# Nanobody design against a Marimonas DUF1311 domain-containing protein

The starting design is a nanobody (VHH) of 113 residues, modelled with all three CDR loops against a mostly helical surface of a DUF1311 domain-containing protein from Marimonas. The structures and binding effects described here all come from computation, and none has been measured.

Target sequence: MTVKRVLTATVFCLGQATVPVLAGVDLTAAETCMAQQIASGQNPALCLDTAHADCLLSPADAPAVATLCFTEARKAWDAGIAAEMARIRDNAPEKIAAIAAIEVKYDLLTGLTQCDRMEELAKVASEEPADSIQRQKARCTASSAGLAYLRLRYRGSDIE

Starting nanobody: DVQLQASGGGSVQAGGSLRLSCVASQNINNFLSMGWYRQVPGSQRERVALIKGDRTKYAGSVEGRFTISRDNAKNSIYLQMNNLKPEDSAVYYCRASGSSTYWGQGTQVTVSS

Here is the predicted structure of the unmutated complex.
Amino acid sequence: MTVKRVLTATVFCLGQATVPVLAGVDLTAAETCMAQQIASGQNPALCLDTAHADCLLSPADAPAVATLCFTEARKAWDAGIAAEMARIRDNAPEKIAAIAAIEVKYDLLTGLTQCDRMEELAKVASEEPADSIQRQKARCTASSAGLAYLRLRYRGSDIE
Amino acid sequence: DVQLQASGGGSVQAGGSLRLSCVASQNINNFLSMGWYRQVPGSQRERVALIKGDRTKYAGSVEGRFTISRDNAKNSIYLQMNNLKPEDSAVYYCRASGSSTYWGQGTQVTVSS
């Protein structure tokens, strides 16, 4: 007598693993920080290190962990830019929306180009390991997107 | 939640002055912008003055006559309205913009000929 055991396939609901909330950046707290910096005559770029605090506290001996953290922060900033541009298009005159789109495009282009330049310089001029250079670039690109988001929000703050 | 309380409206003769106040229930440094708007019945609400950081903007019809200011210690903004004209008669609202947009209750300004 051979008893066949029916194998029950456990279906992993891969689409139901809690996606890490890309709220590693708190957009509301970043905007509040920017408002406070402007009111005190300070540079809103200081708010980016606060927004990236969890990434900056990652272990120094595991740069890939920080790289992933900044990459996820970049995605959150990009989503914030997309949402704010959609709001501006819906609620501002066409000319104002076009100006905002041009400004955020060139804020990103300028910042990302500088990140590429700094990466290339680090590769030829330093003895830093490649994963440390990648961490520095990931921070640079996340910060560039974050600054572009904050400037766009500041422009949009007087649009209903 | 954020509360904005506008006050200081009233009746004046043309050429007179009024000062409006708007008190916020939280630190006004938390907002990206604040401003004053006005509305006459049957018309759209229009922006009168805006303050963003240390910068101000005015509607053309009030420039040179109205001054927006803020007092961070009192969580307040103000609108000094000088040389008032009958066409300045409206309900005046304060607005704050941060993560959301907040509106105060209006205060009536009436300018007699």
């Amino acid at each position: 007598m051979t008893v066949k055991r029916v194998l029950t396939a456990t279906v992993f609901c891969l689409g139901q693993a809690t996606v890490p909330v890309l709220a590693g950046v708190d957009l509301t707290a970043a905007e509040t920080c920017m408002a406070q910096q402007i009111a005190s005559g300070q540079n809103p770029a200081l708010c980016l290190d606060t927004a990236h605090a969890d990434c900056l506290l990652s272990p120094a001996d595991a740069p890939a962990v920080a790289t992933l953290c900044f990459t996820e922060a970049r995605k959150a900033w990009d989503a914030g830019i997309a949402a704010e541009m959609a709001r501006i298009r819906d609620n501002a005159p066409e000319k104002i929306a076009a100006i905002a789109a041009i400004e955020v495009k060139y804020d990103l282009l300028t910042g990302l180009t500088q990140c590429d330049r700094m990466e290339e310089l680090a590769k030829v001029a330093s003895e830093e390991p490649a994963d440390s250079i990648q961490r520095q670039k990931a921070r640079c690109t996340a910060s560039s997107a974050g600054l572009a988001y904050l400037r766009l929000r500041y422009r949009g703050s007087d649009i209903e | 939640d954020v509360q904005l309380q506008a006050s200081g409206g009233g009746s004046v003769q043309a050429g007179g002055s009024l000062r409006l106040s708007c008190v916020a229930s939280q630190n006004i440094n938390n907002f990206l912008s604040m401003g004053w708007y006005r509305q006459v019945p049957g018309s759209q609400r229009e922006r009168v003055a805006l303050i963003k950081g240390d910068r101000t903007k005015y509607a053309g019809s009030v420039e040179g006559r109205f001054t927006i200011s803020r007092d961070n210690a009192k969580n307040s903004i103000y609108l000094q309205m000088n040389n008032l004209k009958p066409e300045d008669s409206a309900v005046y609202y304060c607005r704050a913009s941060g993560s959301s947009t907040y509106w105060g209750q209006g205060t009536q300004v009436t300018v007699s000929s």

Residues are numbered sequentially along each chain, without an antibody numbering scheme.

The nanobody spans two segments of the target, one around residues 28 to 39 and one near the C terminus. In CDR1, N29 makes a backbone-to-backbone hydrogen bond with target Q36 and rests against target A39, while N30 touches target T32 and also bonds to Q36. Binder L32 bridges the segments, lying against target M34, A35, R153 and S157, and binder S33 bonds to the backbone of S157.

Framework residue R47 forms a salt bridge with target D158, which L50 of CDR2 also touches. Binder K52 lies along target Y154 and hydrogen-bonds to its backbone. In CDR3, S97 bonds to the backbone of target S157, the backbone of G98 bonds to target R153, and S99 touches target T28.

Each mutant is built on, and compared with, the best design so far, called the baseline.

## S to E at position 100

Changing S to E at position 100, in CDR3, leaves the ranking about the same. Neither the serine nor the glutamate keeps up any contact with the target, so the added negative charge appears to have nothing to attract or repel. The baseline keeps its serine.

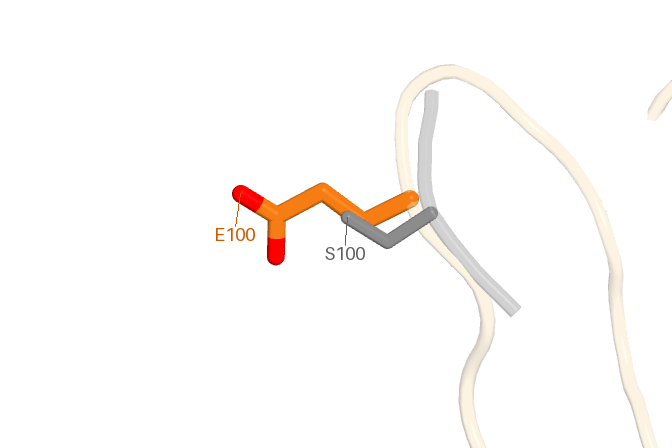
S to E at binder position 100, with the old side chain in gray and the new one in orange; target residues, blue in these close-ups, are too distant to be drawn here. Each close-up shows one of several predicted models, with close polar atoms joined by dashes; the discussion ignores those that don't recur across predictions.

## K to R at position 57 and R to D at position 95

The mutant combining K to R at position 57 with R to D at position 95 ranks far worse. In the baseline, K57 of CDR2 only grazes target D158, and R95 of CDR3 lies at the edge of target residues S157 to E160. The mutant cannot be placed on the target with confidence.

The first mutation keeps a positive charge, whereas the second puts a negative one near the target's acidic D158 and E160. Repulsion is a plausible cause, although the two mutations are not separated. Neither is kept.

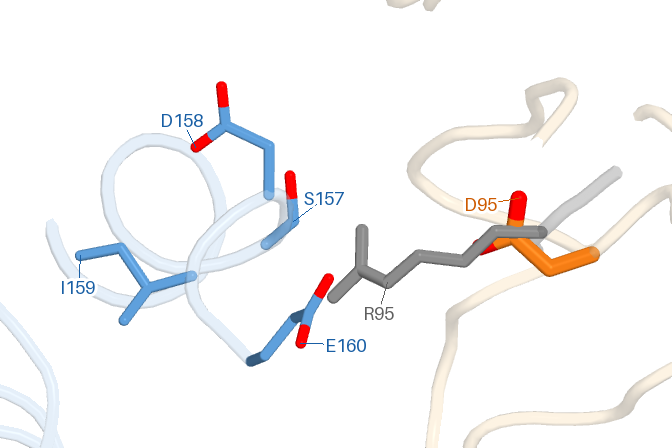
R to D at binder position 95, beside target S157, D158, I159 and E160.

## K to F at position 52

With K to F at position 52, predicted affinity falls sharply. The CDR2 lysine lies against target Y154 and donates a hydrogen bond to its backbone, while the phenylalanine mutant has no reliable docked structure. An aromatic ring could in principle stack with a tyrosine, but it is rigid, uncharged and unable to donate that bond, which may account for the loss. K52 stays.

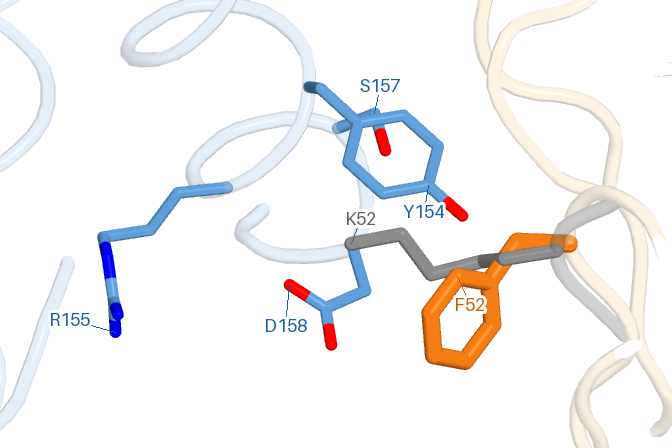
K to F at binder position 52, laid onto the baseline pose near target Y154, R155, S157 and D158.

## K to Q at position 52

The mutation K to Q at position 52 is computed to be strongly unfavorable. Again, the lysine's contacts with target Y154 give way to an uncertain binding mode. Glutamine is flexible and can donate hydrogen bonds, so polarity alone seems insufficient. The site probably calls for lysine's longer reach, its positive charge near target D158, or both. The baseline is unchanged.

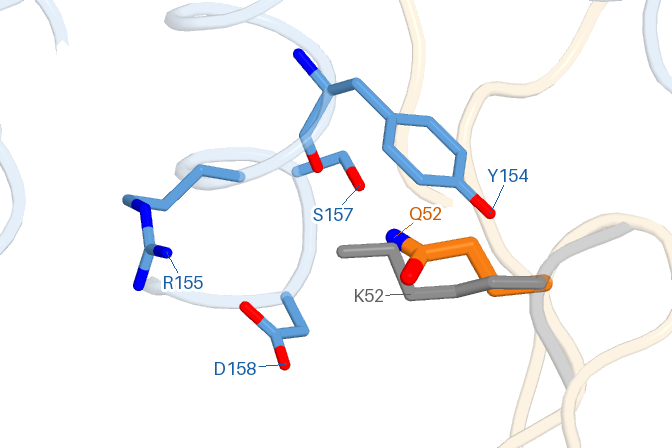
K to Q at binder position 52, overlaid on the baseline pose with target Y154, R155, S157 and D158.

## S to Y at position 97

Replacing S with Y at position 97, in CDR3, gives a design that ranks better. The serine reaches only target S157, touching it and bonding to its backbone. The tyrosine gives up that bond but lies against both target S157 and R153, and it hydrogen-bonds to R153 and R87. Its ring offers a broad surface and carries a hydroxyl out to a helix that the starting design does not engage, which likely explains the gain.

Nearby contacts shift too. Binder L32 moves from target M34 and A35 to target E31, and the backbone of binder S99 gains a hydrogen bond to E31. This mutant becomes the baseline.

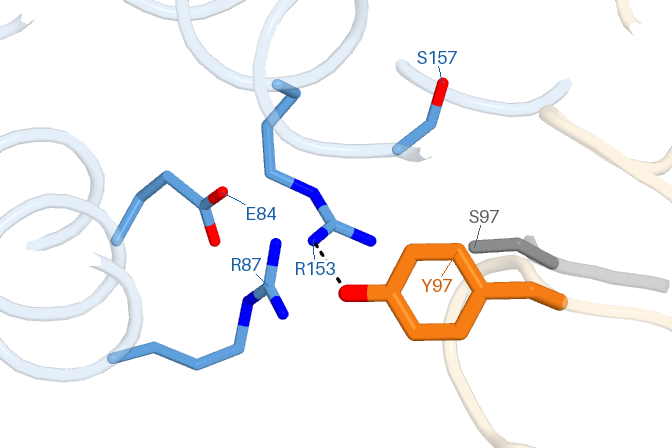
S to Y at binder position 97, among target E84, R87, R153 and S157.

## S to G at position 99

S to G at position 99 is predicted to be tolerated, with essentially no change in rank. The glycine loses the serine's contact with target T28 but retains the backbone hydrogen bond to target E31, which needs no side chain. Neighboring binder G98 also loses its bond to target R153. The serine side chain therefore seems to contribute little, but removing it brings no gain, and the baseline stands.

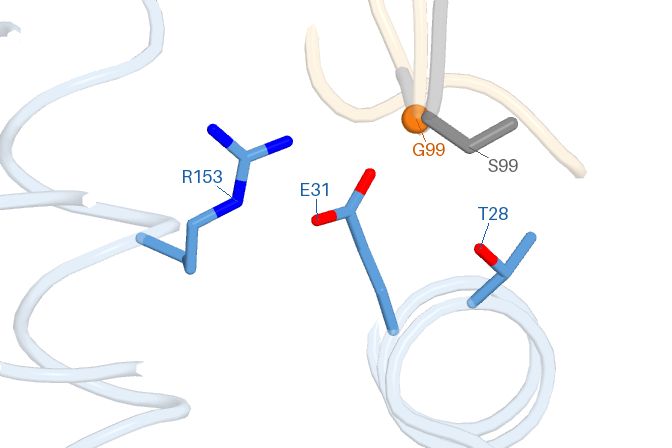
S to G at binder position 99, with target T28, E31 and R153.

## F to T at position 31

Mutating F to T at position 31, in CDR1, is predicted to be highly damaging. The phenylalanine only brushes target A35, yet the threonine mutant has no dependable placement on the target. The contacts do not explain so large an effect. One possibility is that the ring supports the shape of CDR1, positioning the interface residues on either side. F31 is retained.

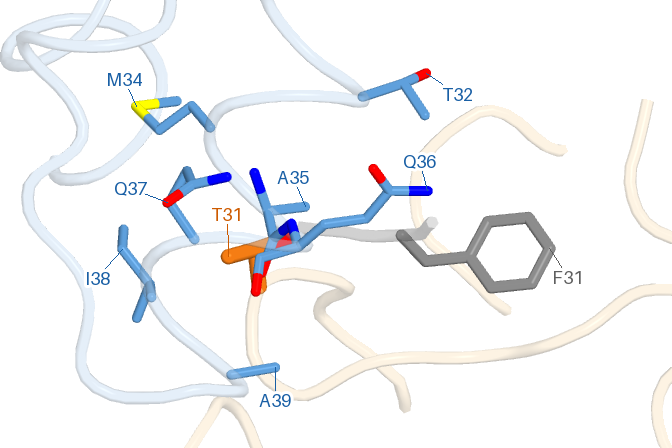
F to T at binder position 31, laid onto the baseline pose beside target T32 and M34 through A39.

## L to I at position 32 and K to R at position 52

Together, L to I at position 32 and K to R at position 52 rank lower than the baseline. The isoleucine keeps the leucine's contacts with target R153 and S157 but exchanges target E31 for M34. In the current baseline, K52 bonds to the backbone of target Y154 and to S157, and forms a salt bridge with D158. Arginine preserves these interactions and adds further contact with Y154.

Elsewhere, binder R47 gains a salt bridge with target D158 and binder K57 comes up against that residue. Binder S33 loses its close fit against target S157, and binder S99 its backbone bond to target E31. The new contacts evidently do not make up for the disturbance, which could come from either the branched isoleucine or the bulkier arginine. Both are dropped.

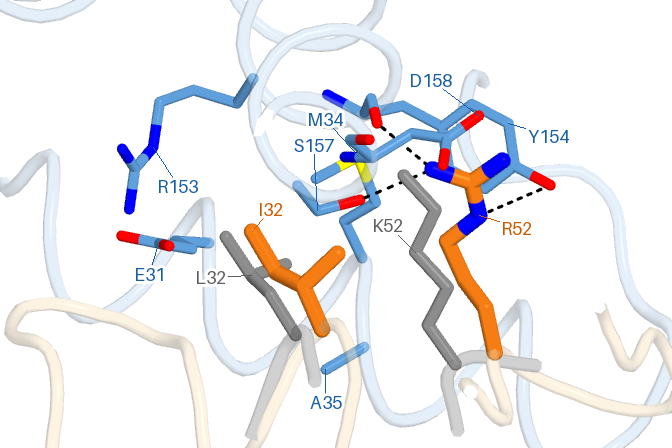
L to I at binder position 32 and K to R at position 52, with target E31, M34, R153, Y154, S157 and D158.

## G to V at position 53

Predicted affinity rises with G to V at position 53, in CDR2. The glycine sits at the fringe of target I38 and Y154, whereas the valine settles against target I38 and A39. A compact hydrophobic side chain suits this nonpolar patch and probably fills space that glycine leaves open.

The rest of the loop engages more closely as well. Binder D54 now lies against target Y154 and hydrogen-bonds to it, and binder R55 forms a salt bridge with target D158. V53 is carried into the baseline.

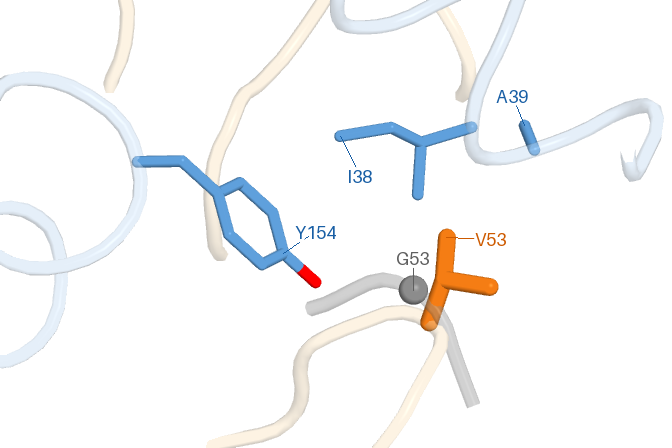
G to V at binder position 53, next to target I38, A39 and Y154.

## L to K at position 32 and G to R at position 98

The pairing of L to K at position 32 with G to R at position 98 ranks far lower. In the baseline, the leucine nestles among target E31, R153 and S157, and the glycine backbone bonds to R153. No trustworthy complex emerges for the mutant.

Both mutations bring long, positively charged side chains close to the target's own R153. Crowding and repulsion may outweigh any attraction to target E31, but the share due to each mutation is unknown. Neither is adopted.

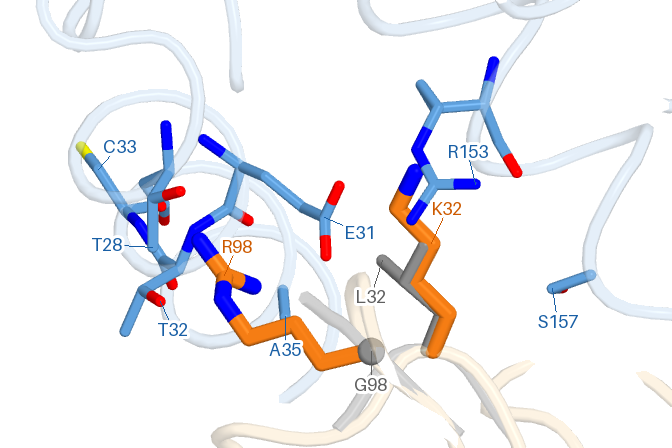
L to K at binder position 32 and G to R at position 98, laid onto the baseline pose near target T28, E31, A35, R153 and S157.

## K to P at position 52

K to P at position 52 brings a steep fall in predicted affinity. The lysine links target Y154, S157 and D158 through hydrogen bonds and a salt bridge, and with proline the model finds no convincing way to dock. Proline lacks the reach and charge for these interactions and may also distort CDR2. As with phenylalanine and glutamine, the result points to a need for a long, positive side chain. The lysine remains.

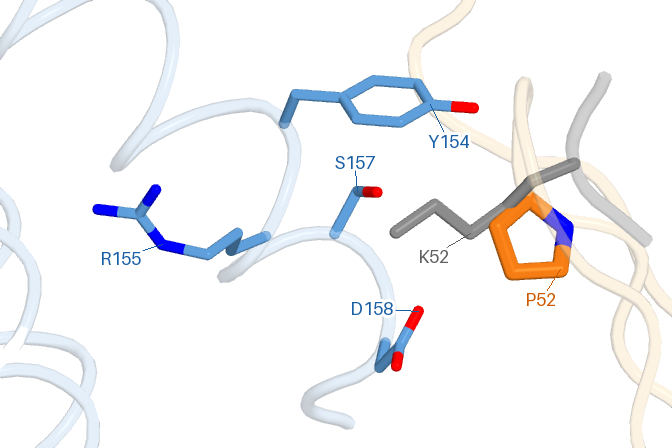
K to P at binder position 52, superimposed on the baseline pose with target Y154, R155, S157 and D158.

## D to F at position 54

The mutant with D to F at position 54 ranks worse. The CDR2 aspartate touches target Y154 and hydrogen-bonds to it, while the phenylalanine loses both interactions and only skims target I38. Binder S33 also sits less closely against target S157. A small hydrogen-bond acceptor appears to serve the target's tyrosine better than a large nonpolar ring does, and D54 is kept.

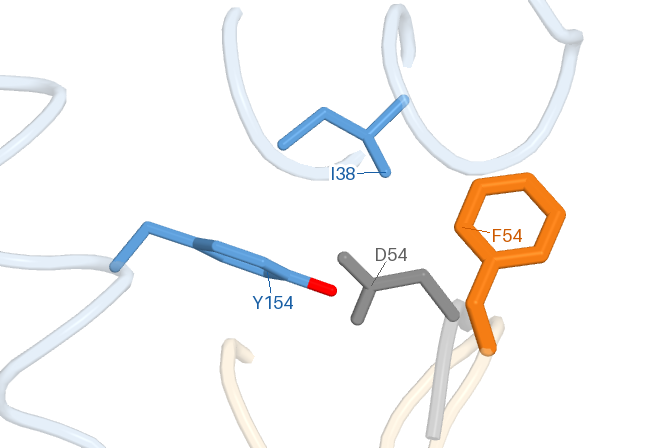
D to F at binder position 54, with target I38 and Y154.

## S to Q at position 99 and S to N at position 100

Combining S to Q at position 99 with S to N at position 100 is predicted to be advantageous. The glutamine keeps the serine's contact with target T28 and its backbone bond to target E31. It also extends against target L27 and E31 and makes new hydrogen bonds to E31 and Y149. Binder L32 gains contact with target Y154.

The asparagine at position 100, like the serine before it, has no lasting contact with the target. The glutamine's length and amide group are thus the likelier source of the gain, though no mutant tests it alone. Both mutations enter the baseline.

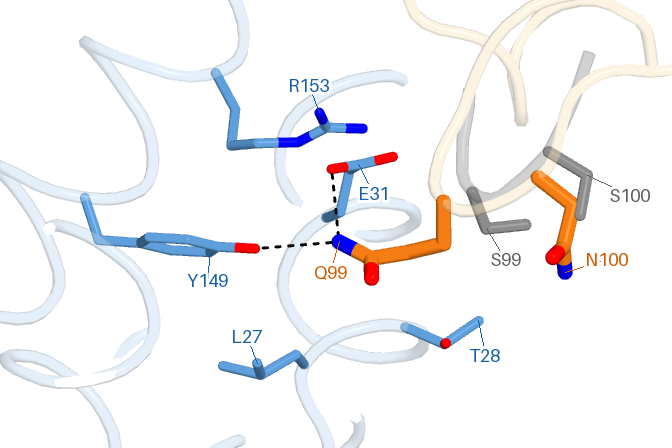
S to Q at binder position 99 and S to N at position 100, with target L27, T28, E31, Y149 and R153.

## F to P at position 31 and D to N at position 54

F to P at position 31 with D to N at position 54 is computed to be very unfavorable. The proline loses even the phenylalanine's slight contact with target A35. The asparagine, though close to aspartate in size, loses the hydrogen bond to target Y154 and stays only marginally in touch with it.

Binder N29 also parts from target A39, binder N30 loses its bond to target Q36, and binder Q99 leaves target L27. The CDR1 losses fit the idea that F31 supports that loop, but the change at position 54 may contribute too. The baseline keeps F31 and D54.

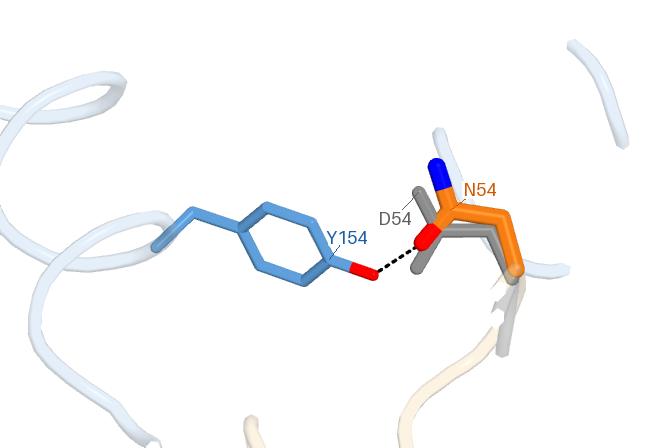
D to N at binder position 54, beside target Y154.

## L to S at position 32 and G to N at position 98

When L to S at position 32 accompanies G to N at position 98, predicted affinity falls. The serine gains a hydrogen bond to target E31 but surrenders the leucine's snug fit among target E31, R153, Y154 and S157. The asparagine preserves the backbone bond to target R153 and adds contact with E31.

In CDR2, V53 draws away from target I38 and D54 no longer lies against target Y154. The new polar interactions seem a poor trade for the leucine's nonpolar bulk, although the asparagine could share responsibility. Neither mutation goes forward.

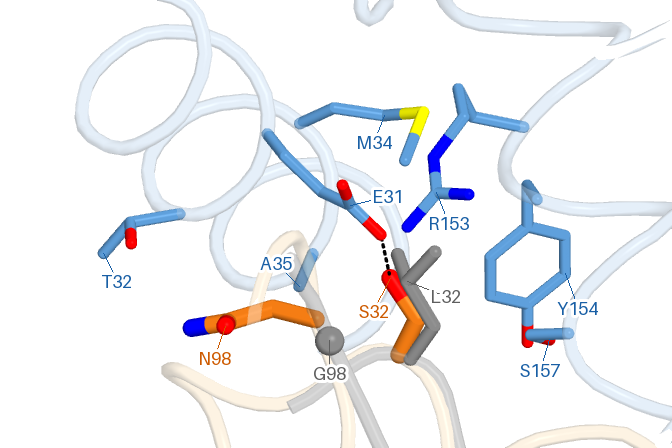
L to S at binder position 32 and G to N at position 98, with target E31, M34, A35, R153, Y154 and S157.

## N to E at position 30

The mutation N to E at position 30, in CDR1, ranks lower. The glutamate keeps the asparagine's contact with target T32 and its hydrogen bond to target Q36, and it lies more closely against Q36. Binder L32, however, loses contact with target Y154. These small changes do not clearly explain the outcome, though a negative charge on a helix that already carries target E31 may be unwelcome. N30 stays.

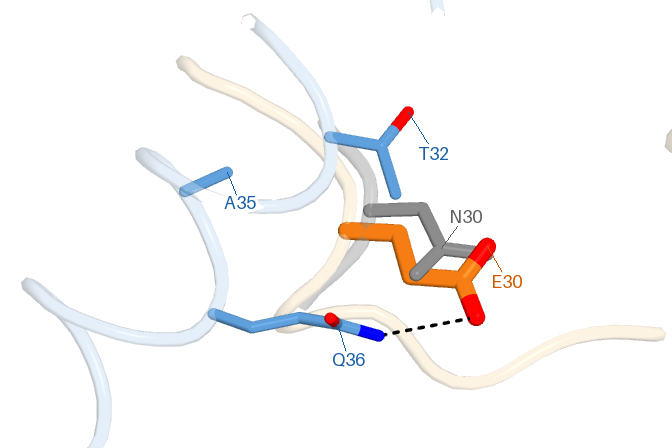
N to E at binder position 30, near target T32, A35 and Q36.

## The final design

The best design carries G to V at position 53, S to Y at position 97, S to Q at position 99 and S to N at position 100. It ranks far better than the start, and its interface is predicted with confidence.

Final nanobody: DVQLQASGGGSVQAGGSLRLSCVASQNINNFLSMGWYRQVPGSQRERVALIKVDRTKYAGSVEGRFTISRDNAKNSIYLQMNNLKPEDSAVYYCRAYGQNTYWGQGTQVTVSS

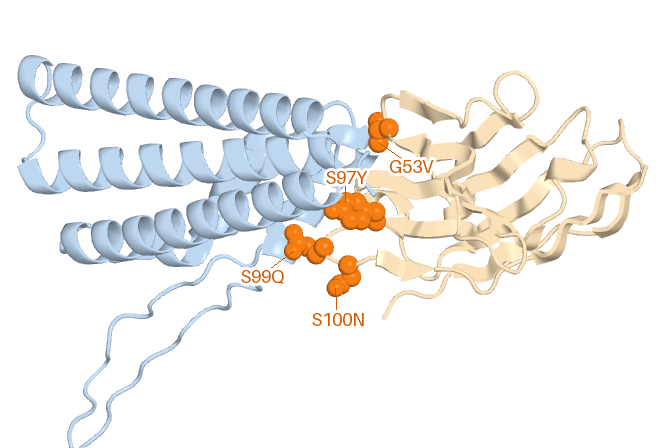
The whole final complex, with the target in pale blue, the binder in pale orange and the side chains that differ from the start as orange spheres.

## What this target wants from a binder

The predictions favor a binder that presents positive charge to the target's acidic C terminus. In the final model, binder K52, R55 and K57 form salt bridges with target D158, and binder R47 pairs with target E160. Lysine is the preferred residue at position 52, where it also bonds to target Y154 and S157. Uncharged replacements rank far worse, and arginine, tried only with a second mutation, shows no advantage.

Between the two target segments, the predictions favor leucine at binder position 32, although every alternative comes paired with another mutation. Around it, they favor a compact hydrophobe at position 53 for target I38 and A39, aspartate at 54 for target Y154, and tyrosine at 97 for target R87 and R153. Glutamine at 99, introduced with asparagine at 100, suits target L27, E31 and Y149, while position 100 itself stays off the interface. CDR1 ranks best with N29 and N30 facing target Q36, and with F31 in place despite its slight contact.

The computed results argue against an acid at binder position 30, a bulky nonpolar ring at 54, or the loss of the phenylalanine at 31. On the weaker evidence of paired mutations, they also discourage negative charge at position 95, near target D158 and E160, and long, positively charged side chains at positions 32 and 98, beside target R153.